Side-chain changes in a nanobody designed against Pcf11

Target, from the bdelloid rotifer pre-mRNA cleavage complex 2 protein Pcf11: MAVKDDYQDFKVALNDLKMNSKPLINFLTILAEEKMHNAPQIVRAVEERIVETKGDHVLPALYVLDSIVKNLRSSLYVQLFEAKLPVLFANAFNKVDERTRSAMFKLRQTWSPFFTNLSLYNLDTRTHDIDPAWPITARVPDPSPFLQNIHLNPNFLQRVCIIFKKFRF

Starting nanobody: EVQLVESGGGLVQPGRSLTLSCAASGFLDSENTLGWYRQAPGKQRELVAAILGRITYHADSVKGRFTISRDNAKNSIYLQMNSLRPEDTALYYCARFDGEGGQLNRVWGQGTQVTVSS

Folding the sequences together gives this model.
Amino acid sequence: MAVKDDYQDFKVALNDLKMNSKPLINFLTILAEEKMHNAPQIVRAVEERIVETKGDHVLPALYVLDSIVKNLRSSLYVQLFEAKLPVLFANAFNKVDERTRSAMFKLRQTWSPFFTNLSLYNLDTRTHDIDPAWPITARVPDPSPFLQNIHLNPNFLQRVCIIFKKFRF
Amino acid sequence: EVQLVESGGGLVQPGRSLTLSCAASGFLDSENTLGWYRQAPGKQRELVAAILGRITYHADSVKGRFTISRDNAKNSIYLQMNSLRPEDTALYYCARFDGEGGQLNRVWGQGTQVTVSS
Repeated sequence: MAVKDDYQDFKVALNDLKMNSKPLINFLTILAEEKMHNAPQIVRAVEERIVETKGDHVLPALYVLDSIVKNLRSSLYVQLFEAKLPVLFANAFNKVDERTRSAMFKLRQTWSPFFTNLSLYNLDTRTHDIDPAWPITARVPDPSPFLQNIHLNPNFLQRVCIIFKKFRF
Repeated sequence: EVQLVESGGGLVQPGRSLTLSCAASGFLDSENTLGWYRQAPGKQRELVAAILGRITYHADSVKGRFTISRDNAKNSIYLQMNSLRPEDTALYYCARFDGEGGQLNRVWGQGTQVTVSS
């Protein structure tokens, strides 16, 4: 009961976010800072909002995630959001119109200082699969050069290649 | 520059009520988030309540007992504190949140002491 109060309180405030409202996004960021001891519940509420919203409500929910990451300077919030970010972002991208997709591109352009190159590469790759105009700007080394300088069991190399191909899209 | 001045603190017995006030210099925009924080000795400052327009937040420790409100005509916010407990003893601060330029900054008042004791 008490543990769910932070999650439910944050969800209620998120339900008021129907459009881009800097004051409300700032208010939610202030709440996220206050509730940092329950960061997993706050992250869950924001992620569920992004998944559950439609149309014009998707972008404001992404801006809450963005505001928390940029304003609170918390490695905990960054790590928690990063865990699902590539899938979450690509699924949101798939369900929105071109105007929102353009805004999501601008948002992505600001994320290199905050998220790892690997996570942003996975995000770019998944989004590119939906719309080939999306550039893959985050770089991850080719696994072939990565593996050349290591003495590896041939069966391990085969398994790594299969796994890499399976998760490329 | 905005200045915030708190008042209404004091010594009260458990179970009693107090109303804190925070007057701001300059105009309070309905688009600013305002809040009350408190800091007990040796503890970190914690958010007690916040208000943005009609949207309010109250910390779990004070829900049902404390109510934040705002009077834009008087350029003020208030904290109604009912059923006070010894653990509510703290220095209470008013804060205004400025979000211009994508950065969140706080403007703090000087604080008003609330002491709840027999």

The site is largely helical. The binder's CDR2 covers a hydrophobic patch of target Pro23, Leu24 and Phe27, while CDR3 meets target Asn26, Thr29, Ile30, Glu33 and Asn71. Numbering is sequential along each chain, and every changed residue belongs to the binder. All structures and outcomes come from computation, and none is measured in an experiment.

Step 1. With valine in place of Thr56, predicted binding is equivalent to that of the starting design, which remains the running best. Either side chain at this CDR2 position only grazes target Phe27, so the threonine hydroxyl seems to matter little. Binder Ile55 gains a contact with target Asp16, to no evident benefit.

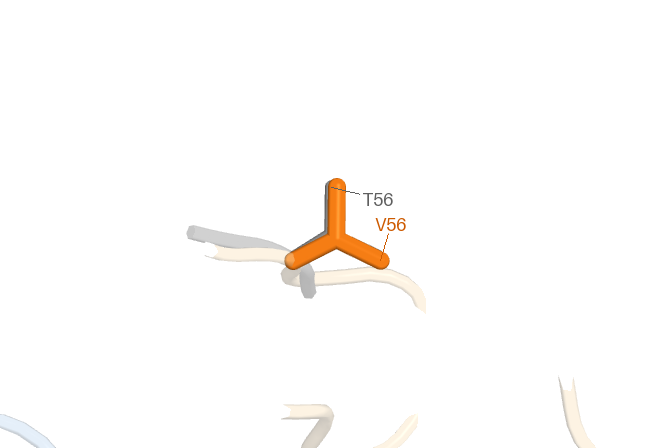
Valine in place of Thr56, with no target residue near enough to draw; close-ups show old side chains in gray, new ones in orange and target residues in blue. Here and below, any dashes link polar atoms that lie close in one sampled model; only those that persist from model to model count as bonds in the text.

Step 2. Tyrosines in place of Leu52 and Phe97 bring a large predicted loss in affinity and are dropped. Tyr52 still covers target Pro23, Leu24 and Phe27, and Tyr97 in CDR3 still meets target Ile30. However, binder Glu31 loses target Pro23, and binder Leu104 loses target Thr29. Hydroxyls may be poorly accommodated on these nonpolar surfaces, though neither change is isolated.

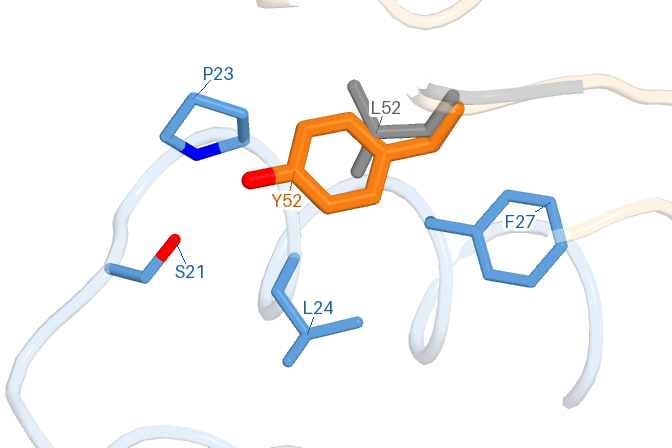
Tyrosine in place of Leu52, with target Ser21, Pro23, Leu24 and Phe27.

Step 3. Phenylalanine in place of Leu52, with arginine in place of Asn105, is a downgrade to modelled binding and is set aside. Phe52 touches the same hydrophobic patch as leucine, and CDR3 position 105 has no stable target partner before or after. The contacts do not explain the decline.

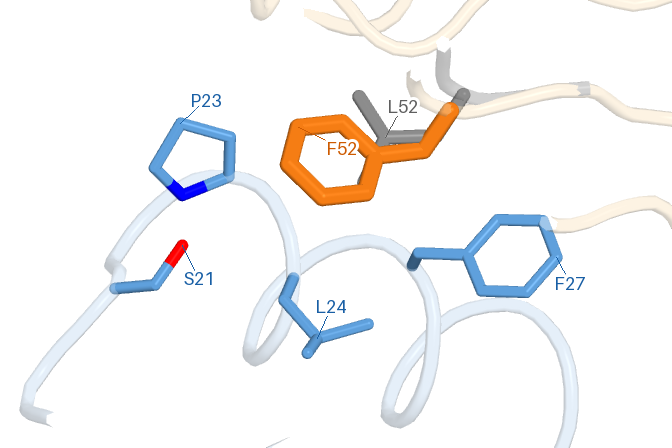
Phenylalanine in place of Leu52, with target Ser21, Pro23, Leu24 and Phe27.

Step 4. Isoleucine in place of Leu52 and arginine in place of Gly102 make predicted binding weaker, so neither is kept. Ile52 retains leucine's partners, though binder Thr33 loses target Ile30. In CDR3, where glycine only brushes target Asn71, Arg102 makes a backbone hydrogen bond to it but also lies against target Lys70. Repulsion between these positive charges may contribute, as may isoleucine's different branching.

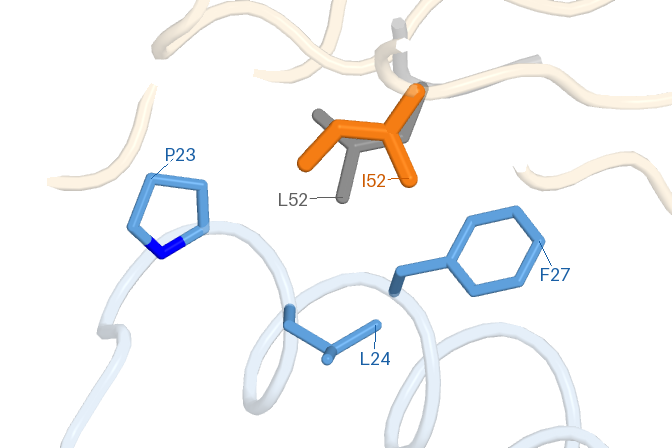
Isoleucine in place of Leu52, with target Pro23, Leu24 and Phe27.

Step 5. The variant with isoleucine in place of Leu104 is expected to bind about as well as the running best, which stands. This CDR3 residue keeps its contacts with target Asn26, Thr29 and Asn71, including the backbone hydrogen bond to the last, and adds target Ile30. Either aliphatic shape appears to fit.

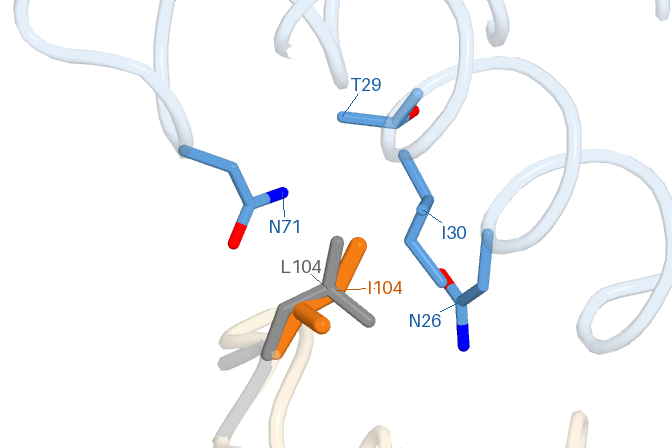
Isoleucine in place of Leu104, with target Asn26, Thr29, Ile30 and Asn71.

Step 6. With arginine in place of Gly99 and isoleucine in place of Leu104, computed binding is judged equivalent, and the starting design stays. Arg99 in CDR3 rests on and hydrogen-bonds to target Asn26, which glycine hardly reaches. Ile104 meets target Thr29 and Ile30 but gives up Asn26 and Asn71, and binder Leu47 loses its backbone hydrogen bond to target Glu34. Gains and losses may cancel.

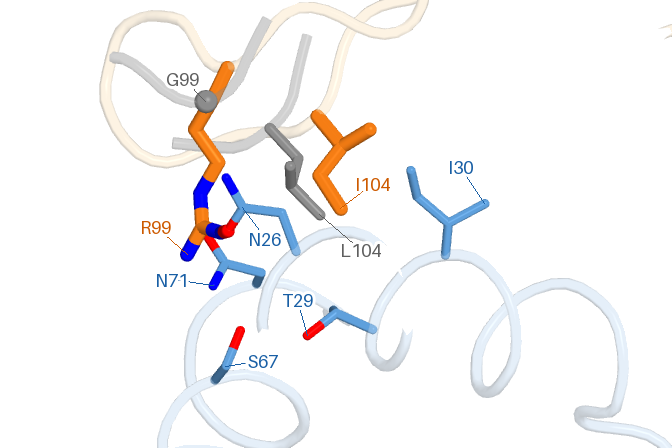
Arginine in place of Gly99 and isoleucine in place of Leu104, with target Asn26, Thr29, Ile30, Ser67 and Asn71.

Step 7. Phenylalanine in place of Ile55 and serine in place of Gly99 give a predicted gain in affinity, and this variant becomes the running best. Where isoleucine meets only target Phe27, the CDR2 ring also reaches target Val12, Ala13, Asp16 and Leu24. Ser99 hydrogen-bonds to target Asn26, and binder Arg54 forms a salt bridge with target Asp16. Broader burial and new polar pairing plausibly outweigh contacts lost at binder Thr33, Leu47 and Ala50, but the credit cannot be divided between the changes.

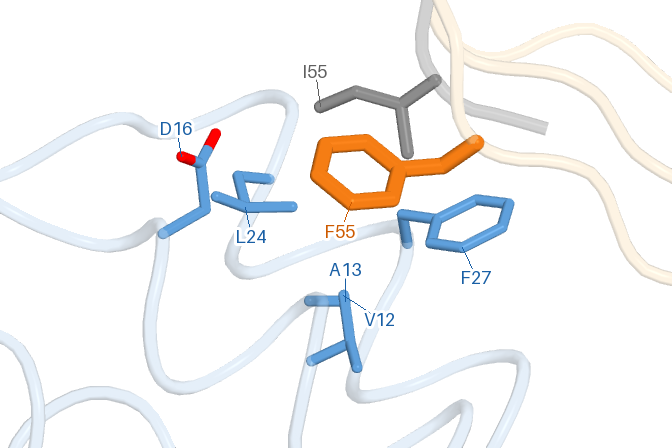
Phenylalanine in place of Ile55, with target Val12, Ala13, Asp16, Leu24 and Phe27.

Step 8. Tryptophan in place of Phe97, with glutamine in place of Leu104, is neutral for modelled binding and is not adopted. Trp97 stays on target Ile30, while Gln104 trades leucine's packing for a glancing touch on target Asn71. Binder Thr33 regains target Ile30, but binder Phe55, Ser99 and Arg106 lose their links to target Val12, Asn26 and Glu33, respectively. The contacts do not show why these losses cost so little.

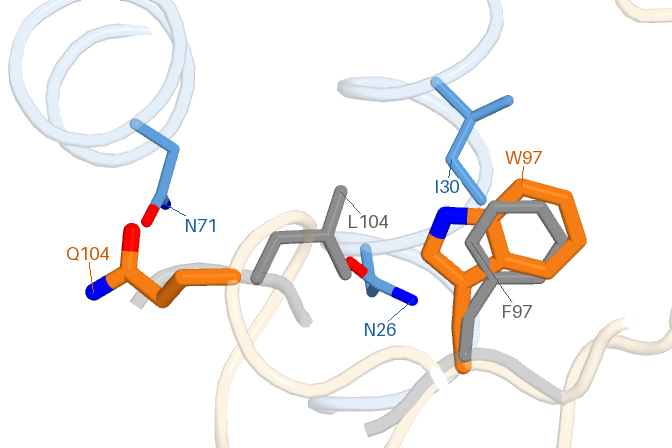
Tryptophan in place of Phe97 and glutamine in place of Leu104, with target Asn26, Ile30 and Asn71 and the old binder superposed on the new pose.

Step 9. Leucine in place of Phe55 and glutamate in place of Leu104 weaken predicted binding and are discarded. Leu55 keeps only target Phe27, and Glu104 has no lasting contact. Binder Arg54 loses its salt bridge and Ser99 its hydrogen bond, though Thr33 regains target Ile30. A carboxylate may prefer solvent to the surface leucine covers, and the smaller residue at 55 may add to the cost.

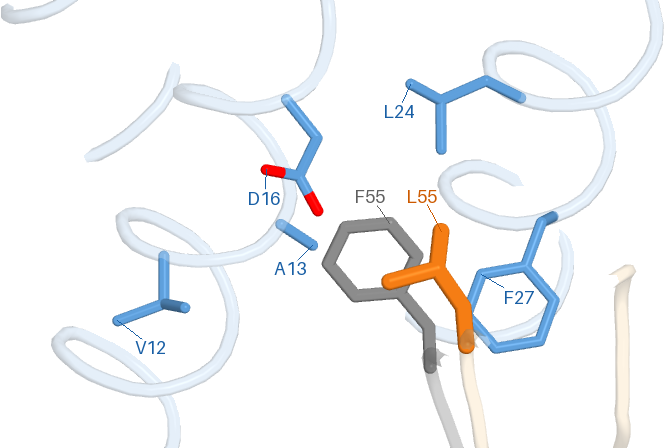
Leucine in place of Phe55, with target Val12, Ala13, Asp16, Leu24 and Phe27.

Step 10. The variant with alanine in place of Arg54 is expected to bind less tightly than the running best, so arginine stays. The salt bridge from CDR2 to target Asp16 disappears, alanine finds no partner, and neighbouring binder Phe55 loses target Val12. This single change shows that the arginine contributes, probably by pairing charges and perhaps by steadying the adjacent ring.

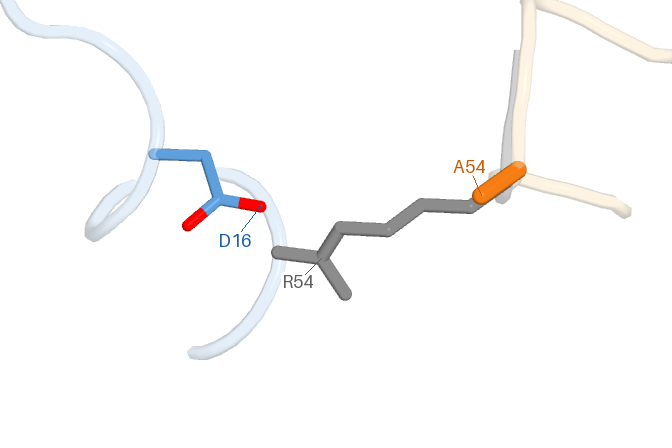
Alanine in place of Arg54, with target Asp16.

Step 11. With valine in place of Glu31 and leucine in place of Phe55, computed binding matches the running best, which is retained. Val31 in CDR1 draws back from target Pro23. Leu55 holds only target Ala13 and Phe27, but binder Arg54 keeps its salt bridge. Leucine thus seems tolerable here, suggesting that the decline in step 9 owes more to Glu104 or the lost polar contacts, unless Val31 compensates.

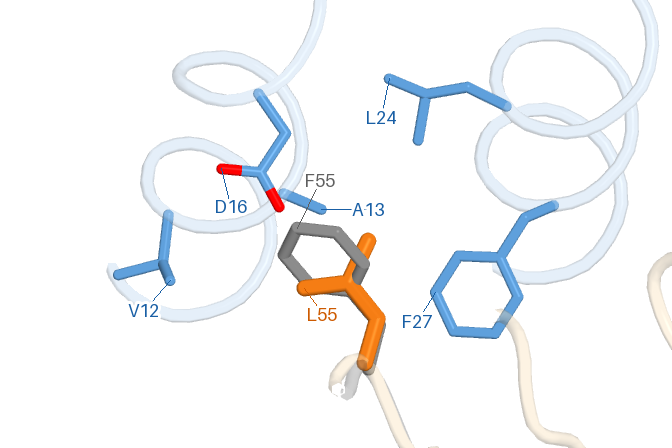
Leucine in place of Phe55, with target Val12, Ala13, Asp16, Leu24 and Phe27.

Step 12. Aspartate in place of Phe55 and proline in place of Ser99 bring a predicted loss in affinity and are rejected. Asp55 still touches target Phe27 but sets a negative charge beside target Asp16, whose salt bridge to binder Arg54 breaks. Pro99 touches target Asn26 without serine's hydrogen bond, and binder Leu104 loses that residue and its backbone bond to target Asn71. Repulsion and lost hydrogen bonds are both plausible causes.

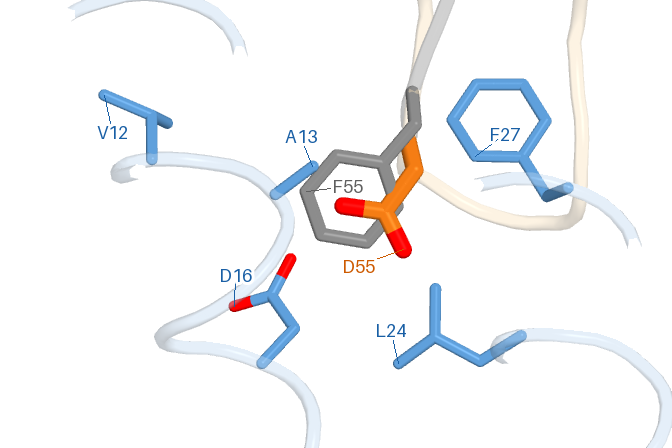
Aspartate in place of Phe55, with target Val12, Ala13, Asp16, Leu24 and Phe27.

Step 13. Isoleucine in place of Arg106 is a neutral change for modelled binding, and the running best stands. The salt bridge from this CDR3 position to target Glu33 is lost, with nothing replacing it. Unlike the bridge from binder Arg54, it appears dispensable, perhaps because water solvates the separated charges about as well.

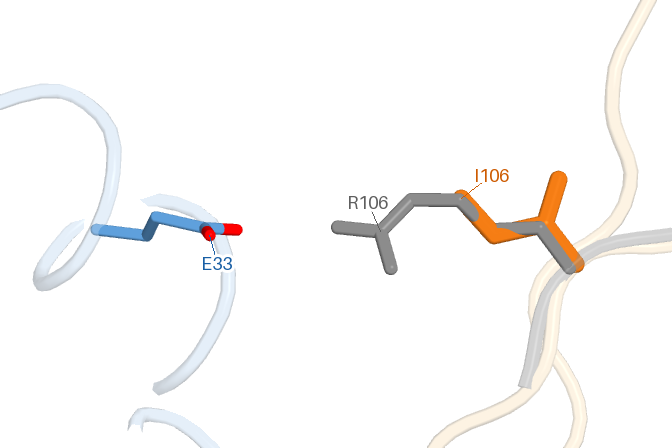
Isoleucine in place of Arg106, with target Glu33.

Step 14. Phenylalanine in place of Leu52 and isoleucine in place of Leu104 make predicted binding stronger, and both enter the running best. Phe52 covers the same target Pro23, Leu24 and Phe27, and binder Ala50 regains target Phe27. Ile104 keeps leucine's partners except target Ile30. The ring may fill the patch more fully, but it also features in the decline at step 3, so any benefit seems to depend on the accompanying residues.

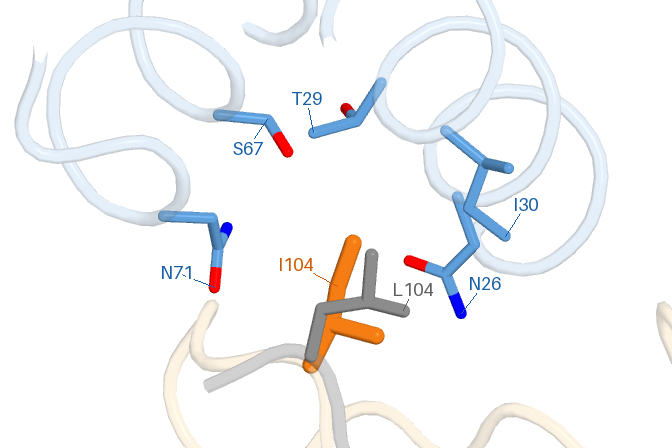
Isoleucine in place of Leu104, with target Asn26, Thr29, Ile30, Ser67 and Asn71.

Step 15. The variant with leucine in place of Ile104 and serine in place of Arg106 is expected to bind less tightly and is not carried forward. Leu104 keeps target Asn26 and Asn71 but misses Thr29. Ser106 loses the bridge to target Glu33, and binder Phe55 slips off target Val12. Since similar single changes are neutral in steps 5 and 13, small losses may be adding up.

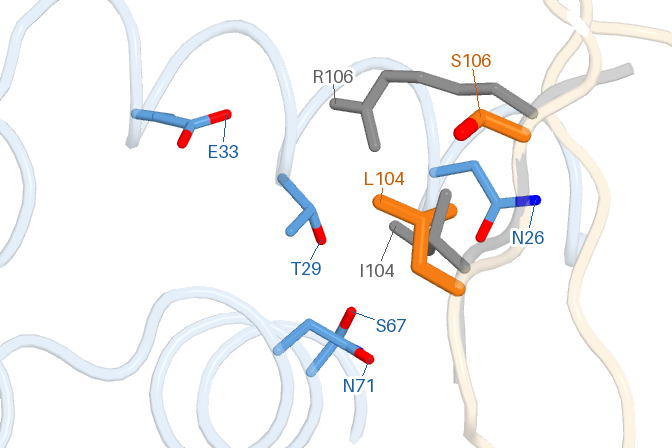
Leucine in place of Ile104 and serine in place of Arg106, with target Asn26, Thr29, Glu33, Ser67 and Asn71.

Step 16. With arginine in place of Glu31 and aspartate in place of Phe52, computed binding is judged far worse, and both are dropped. Arg31 lies more fully against target Pro23 than glutamate does. Asp52 keeps target Pro23 and Phe27 but loses Leu24. Burying a carboxylate on this hydrophobic patch is the likelier cause, although the changes are not separated.

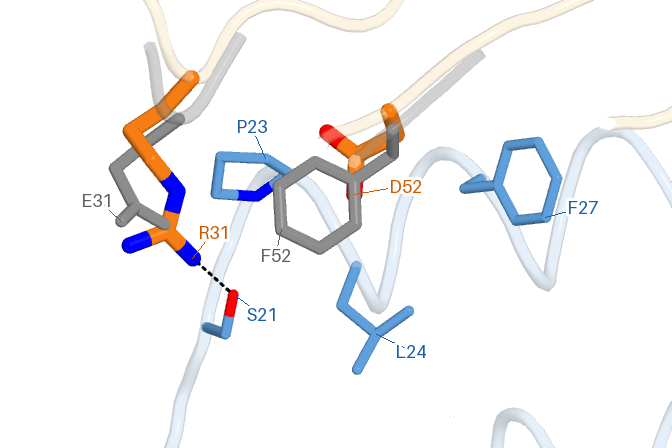
Arginine in place of Glu31 and aspartate in place of Phe52, with target Ser21, Pro23, Leu24 and Phe27.

Step 17. Valine in place of Asp29 gives a predicted gain in affinity and joins the running best. Neither residue at this CDR1 position contacts the target consistently, but binder Phe97 gains a backbone hydrogen bond to target Asn26. The effect is presumably indirect, perhaps through a shift in how the loops sit.

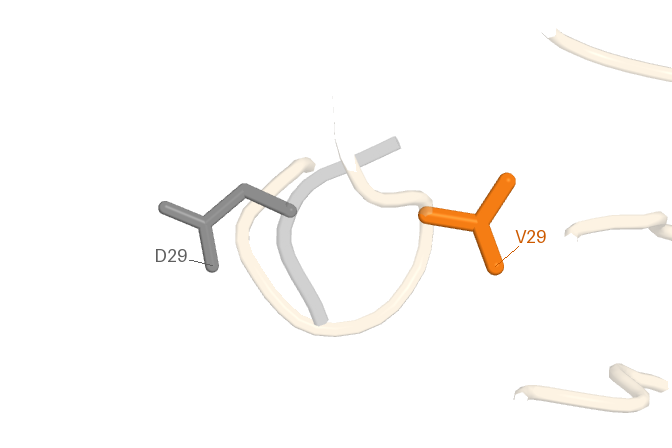
Valine in place of Asp29, with the old binder superposed on the new pose and no target residue near enough to draw.

Step 18. Tryptophan in place of Glu31, with isoleucine in place of Phe52, is a downgrade to modelled binding and is not kept. Trp31, like glutamate, only skims target Pro23. Ile52 retains the ring's partners, but binder Phe97 loses its backbone bond to target Asn26. As in step 4, a beta-branched side chain may fit the patch less well, though a second change again clouds the comparison.

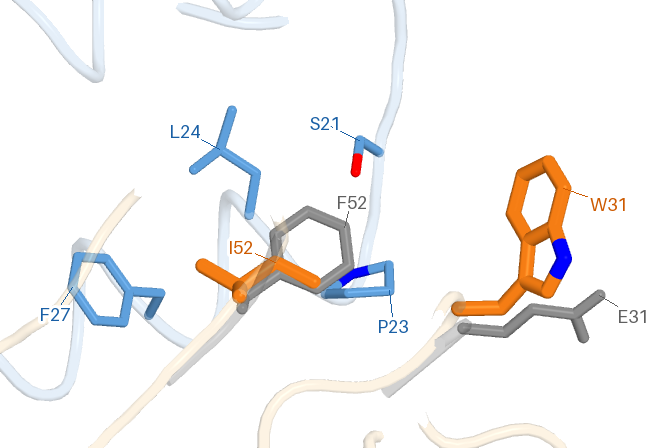
Tryptophan in place of Glu31 and isoleucine in place of Phe52, with target Ser21, Pro23, Leu24 and Phe27.

The best design overall is that of step 17, which differs from the start by carrying Val29, Phe52, Phe55, Ser99 and Ile104. Its interface is modelled with confidence, and its predicted binding is far better than the starting design's.

Final nanobody: EVQLVESGGGLVQPGRSLTLSCAASGFLVSENTLGWYRQAPGKQRELVAAIFGRFTYHADSVKGRFTISRDNAKNSIYLQMNSLRPEDTALYYCARFDSEGGQINRVWGQGTQVTVSS

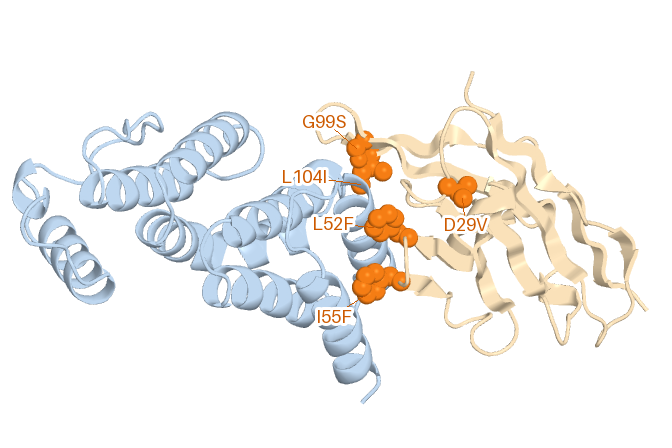
The final complex, with the target in pale blue, the binder in pale orange and side chains that differ from the start as orange spheres.

The predictions favor a hydrophobic CDR2 face centred on target Phe27. Binder Phe52 covers it along with target Pro23 and Leu24, and binder Phe55 extends to target Val12 and Ala13, although leucine can serve at 55. Arginine at 54, paired with target Asp16, has the most direct support. Binder Tyr57 spans target Phe27, Leu31, Glu34 and Lys35 but is never varied.

In CDR3, the predictions favor a nonpolar ring at 97 against target Ile30, a hydrogen-bonding residue such as serine at 99 for target Asn26, and an aliphatic residue at 104 near target Thr29 and Asn71. The salt bridge from binder Arg106 is expendable on its own. Away from the contact surface, valine is preferred to aspartate at binder position 29.

The disfavored variants carry aspartate, tyrosine or isoleucine at binder position 52, an acidic residue at 55 or 104, or arginine at 102 beside target Lys70. Each of these cautions is inferred from paired changes.